# Interface edits in a minibinder against a SAM-dependent methyltransferase

The target is a SAM-dependent methyltransferase from Pseudomonadota, or possibly one domain of it. The site is largely helical and joins the N-terminus with a later stretch of the chain, presenting tryptophans and leucines alongside charged side chains.

Target sequence: MGWWTAKLFARVQAAGFYEDLHRRAVQLLPPSDGRHVWVDMGCGPGLVTRLAAAHGYHATGVDIDPAMIRQARRSVAGFVPQGGPAVEFMQGGLDMLGRLMYADVVSAASLLAVLPDRPAALYQLLTSLGPDGALLLIEPDASFTLGNAAAYRQRYRLGTDAWVMWLWAATRRPWRAVQLADVTVEGWITTRHPLLDGMVNAWILRRA

Starting binder, 66 residues in three helices: SSDDEELKSFIDTLREYLADAEARGDDAMARALRRVLRKAERAYRTGRAKTSLKSLIIEFARILSR

All structures and changes in binding described here come from computational prediction rather than experiment. Each variant is made from, and compared with, the working design, meaning the best so far. Edits always refer to binder positions.

## S9A/D26Y

Binder Ser9, in helix 1, hydrogen-bonds to target Asp161 and Trp163, while loop residue Asp26 hydrogen-bonds to target Trp4. The pair of edits is expected to hurt binding greatly. Ala9 only grazes target Thr160 and Trp163, and Tyr26 rests against target Trp3. The lost hydrogen bonds are a likely cause, although a salt bridge from binder Asp3 to target Arg153 also disappears.

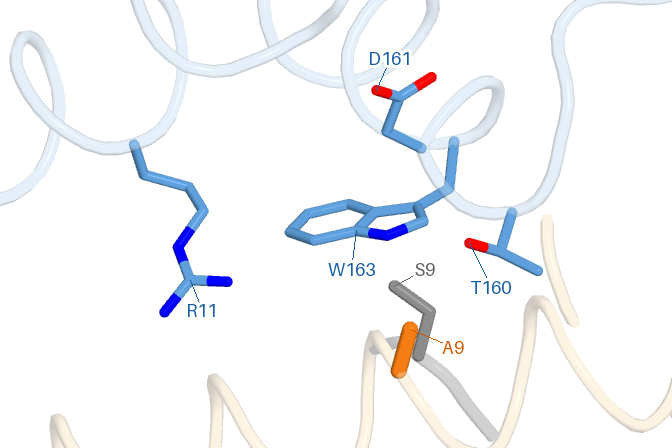
S9A near target Arg11, Asp161 and Trp163, with the old side chain gray, the new one orange and target residues blue. Here and below, any dashes link polar atoms that lie close in one sampled model; the text follows the consensus of the predictions, so the two can differ.

## S9N/Y17S

This variant changes Ser9 together with Tyr17, which lies against target Trp4 and Lys7 and hydrogen-bonds to the backbone of Lys7 and Leu8. It is expected to hurt severely. The binder cannot be placed reliably, so no contacts explain the result, though serine plausibly leaves the tyrosine ring's space unfilled.

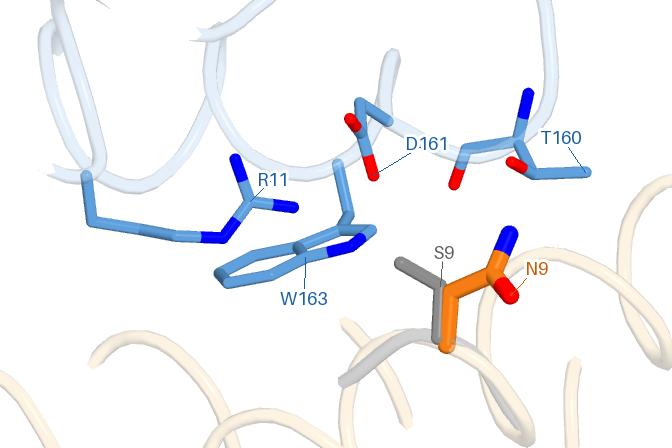
S9N, overlaid on the working design's pose, with target Arg11, Asp161 and Trp163.

## L53Y/I58N

In binder helix 3, Leu53 contacts target Trp166 and Ile58 contacts target Leu146. Replacing both is expected to do substantial harm. Tyr53 engages target Trp163 instead, through packing and a backbone hydrogen bond, while Asn58 scarcely reaches target Ala170. These contacts probably compensate poorly for the original nonpolar packing, and helix 1 loses hydrogen bonds as well.

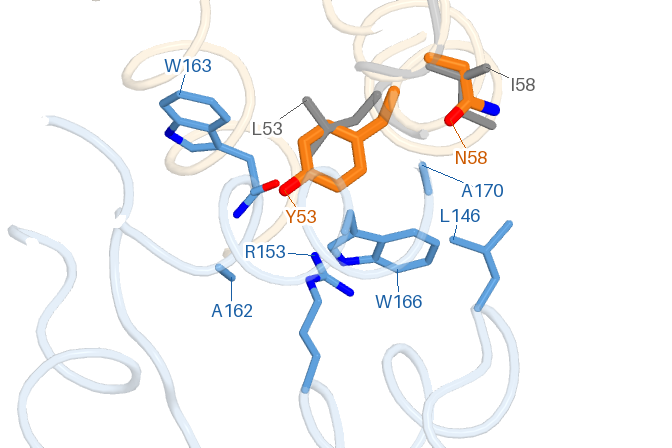
L53Y/I58N with target Leu146, Trp163, Trp166 and Ala170.

## E6R/F10Y

Binder Glu6 forms a salt bridge with target Arg153, touches Thr160, Ala162 and Trp163, and hydrogen-bonds to the Trp163 backbone. Binder Phe10 leans on the same tryptophan. The edits are expected to hurt badly, and no dependable binding arrangement emerges. Repulsion between the new arginine and target Arg153 is plausible, but the added tyrosine hydroxyl may also contribute.

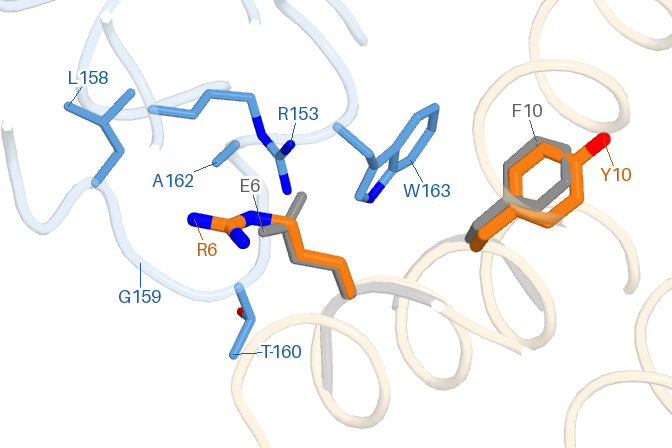
E6R/F10Y, superimposed on the working design's pose, beside target Arg153, Thr160 and Trp163.

## Y17L/I57Q

Binder Tyr17 sits against the target's N-terminal helix, and Ile57 spans target Trp163, Trp166 and Leu167. This combination is expected to hurt. Leu17 touches target Lys7 and Leu8 but loses Trp4 and the backbone hydrogen bonds. Gln57 gains a hydrogen bond to the target Trp163 backbone but gives up Leu167. Reduced hydrophobic coverage at either position could be responsible.

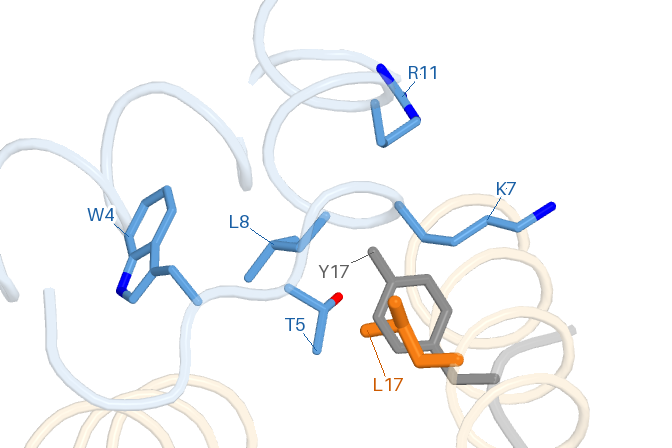
Y17L with target Trp4, Lys7 and Leu8.

## F10M/I58T

Binder Phe10 and Ile58 rest on target Trp163 and Leu146, respectively. The replacements are expected to hurt binding. Met10 still meets the tryptophan, whereas Thr58 only brushes the leucine. The cost may come from exchanging a rigid ring for a flexible chain, from the smaller and more polar threonine, or from both.

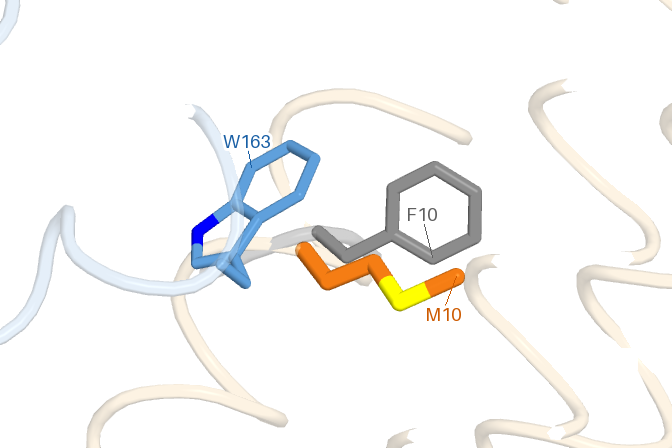
F10M beside target Trp163.

## E6K/F10D

The edits replace Glu6, the partner of target Arg153, and Phe10, which borders target Trp163. They are expected to hurt considerably, and the binder's placement becomes uncertain. In the original arrangement, lysine would face a like charge and aspartate an aromatic surface, both probably unfavorable.

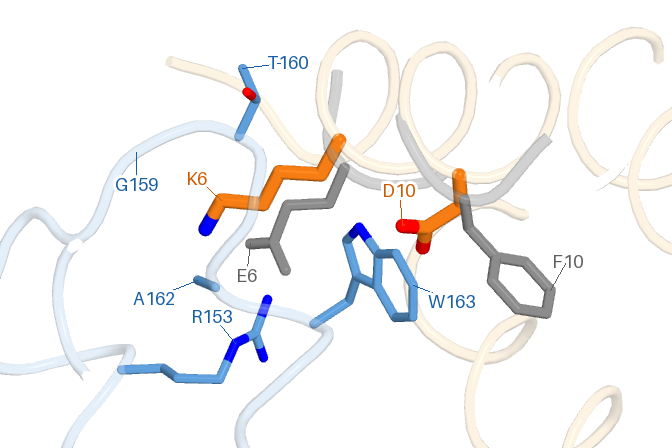
E6K/F10D, laid onto the working design's pose, with target Arg153, Ala162 and Trp163.

## K54R/I57L

Binder Lys54 lies along target Trp166, while Ile57 contacts target Trp163, Trp166 and Leu167. Although chemically conservative, the edits are expected to hurt greatly. Arg54 adds contact with target Leu146, and Leu57 keeps both tryptophans but misses Leu167. Isoleucine's branching may fit better here, but these modest changes do not readily explain so large a loss.

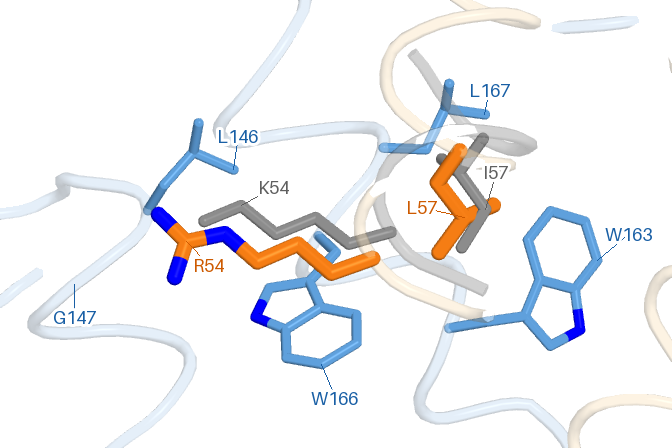
K54R/I57L among target Leu146, Trp163, Trp166 and Leu167.

## L53V/I57R

Binder Leu53 and Ile57 share target Trp166, with Ile57 also reaching target Trp163 and Leu167. Binding is expected to suffer severely. The prediction yields no trustworthy pose, and one reasonable inference is that a long, charged arginine suits this hydrophobic patch poorly. The shorter valine may also weaken packing.

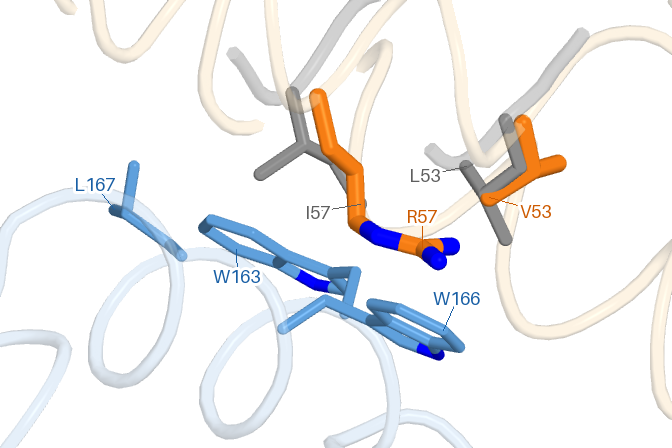
L53V/I57R with target Trp163, Trp166 and Leu167.

## E6Q/T13S

Binder Glu6 pairs with target Arg153, and Thr13 hydrogen-bonds to target Arg11 while touching both it and Trp163. The variant is expected to hurt substantially. The binder adopts a different pose, with Gln6 against target Leu146 and Gly147, and Ser13 hydrogen-bonded to target Arg153 and Trp166. The glutamate's charge, the threonine's methyl group or both may help hold the original orientation.

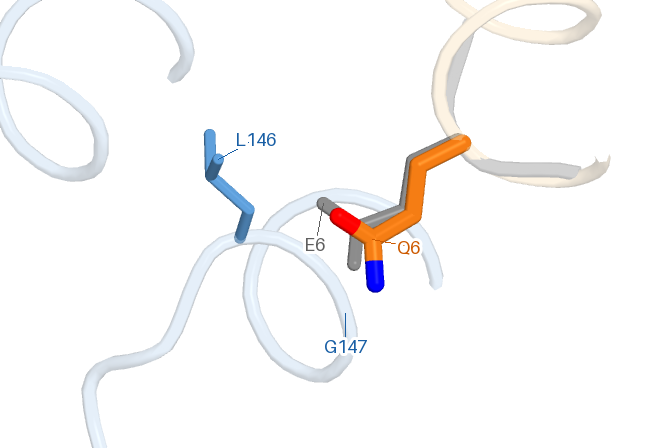
E6Q near target Leu146 and Gly147, with the earlier binder laid onto the new pose.

## S9D/K54Q

Binder Ser9 hydrogen-bonds to target Asp161 and Trp163, and Lys54 contacts target Trp166. These edits are expected to help. Asp9 keeps the hydrogen bond to target Trp163, touches Thr160 and forms a salt bridge with Arg11, while Gln54 stays on target Trp166. The new charge pair is a likely reason, although its effect cannot be separated from that of K54Q. Both edits enter the working design.

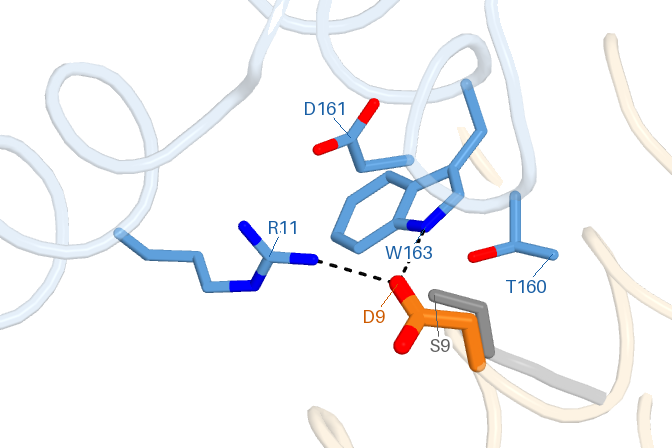
S9D with target Arg11, Thr160, Asp161 and Trp163.

## D20E/I57W

Binder Asp20 touches target Trp3 and forms a salt bridge with Lys7, while Ile57 occupies the target's Trp163, Trp166 and Leu167 patch. Enlarging both is expected to hurt badly. The pose shifts: Glu20 contacts target Trp3 and Trp4 without the salt bridge, and Trp57 retains only target Trp163. The bulky indole may displace the binder.

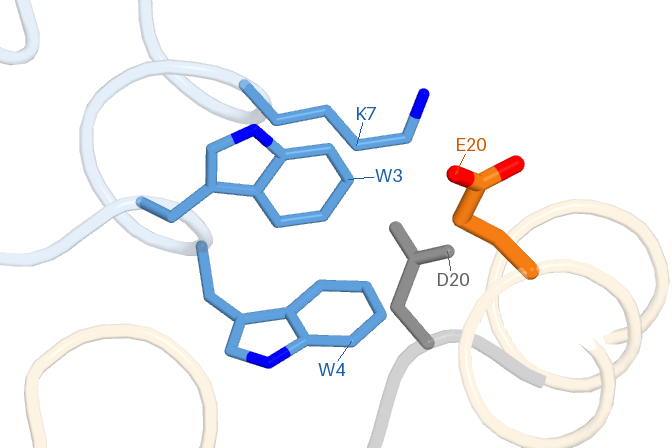
D20E beside target Trp3, Trp4 and Lys7.

## D9N/E16Q

Binder Asp9 and Glu16 form salt bridges with target Arg11 and Lys7, respectively. Converting both acids to amides is expected to hurt greatly. The binder settles differently, with Asn9 skimming target Trp166 and Gln16 against target Thr160. Because the side chains change little in size, charge probably helps to position helix 1.

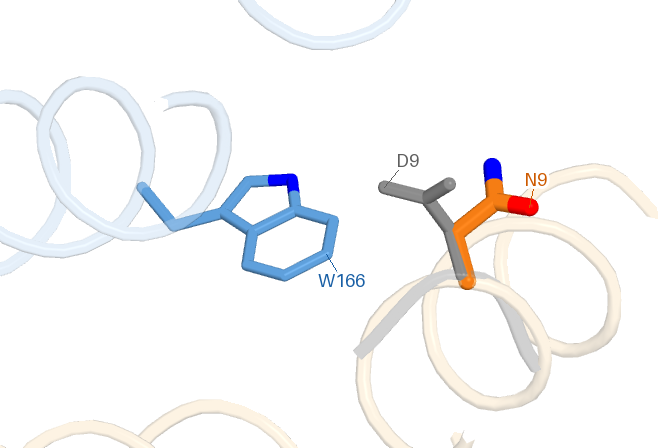
D9N near target Trp166, with the earlier binder superimposed on the new pose.

## T13Y/Y17W

In the working design, Thr13 touches target Trp163, and Tyr17 covers target Trp4, Lys7 and Leu8, hydrogen-bonding to the backbone of the last two. The edits are expected to make little difference and are not carried forward. Trp17 preserves the packing without those bonds, while Tyr13 bonds to the target Lys7 backbone and contacts Arg11 and Trp163. This region seems to accommodate larger rings, though opposing effects could be cancelling.

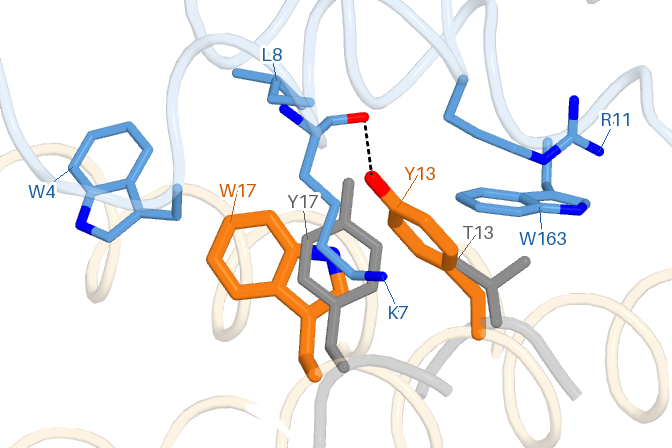
T13Y/Y17W with target Trp4, Lys7, Leu8, Arg11 and Trp163.

## Y17F/L53M

Binder Tyr17 supplies packing and hydrogen bonds at the target's N-terminal helix, and Leu53 rests on target Trp166. This variant is expected to help, and it becomes the working design. Phe17 still covers target Trp4, Lys7 and Leu8, suggesting that the ring matters more than the hydrogen bonds. Met53 stays on target Trp166 and may adapt to it better. The largely unchanged contacts do not reveal which edit brings the gain.

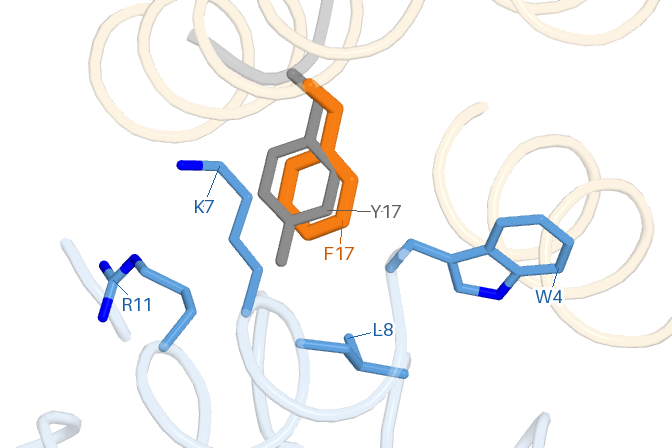
Y17F among target Trp4, Lys7, Leu8 and Arg11.

## S9D/Y17F/L53M/K54Q

The best design overall carries these four edits. It is predicted to bind better than the starting binder, and its interface is modelled with confidence.

Final sequence: SSDDEELKDFIDTLREFLADAEARGDDAMARALRRVLRKAERAYRTGRAKTSMQSLIIEFARILSR

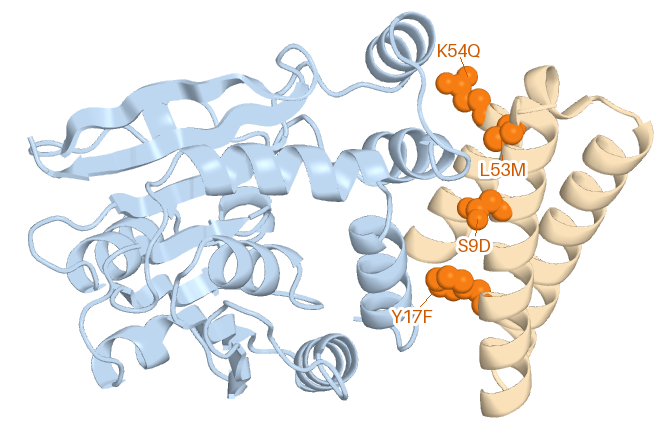
The final complex, with the target pale blue, the binder pale orange and side chains that differ from the start as orange spheres.

## What the target wants from a binder

Along binder helix 1, the predictions favor acids facing the target's basic residues: Glu6 with target Arg153, Asp9 with target Arg11, and Asp20 with target Lys7. They also favor Phe10 against target Trp163 and an aromatic ring at binder position 17, which needs no hydroxyl, over target Trp4, Lys7 and Leu8.

On helix 3, the preference is for closely fitting, mostly nonpolar side chains. Ile57 spans target Trp163, Trp166 and Leu167, Ile58 covers target Leu146, and Met53 and Gln54 lie against target Trp166.

The predictions argue against neutralizing or reversing the helix 1 acids, removing the ring at binder position 10 or 17, making position 58 polar, or replacing Ile57, even with leucine. Since every variant carries paired edits, these preferences for individual positions remain inferences.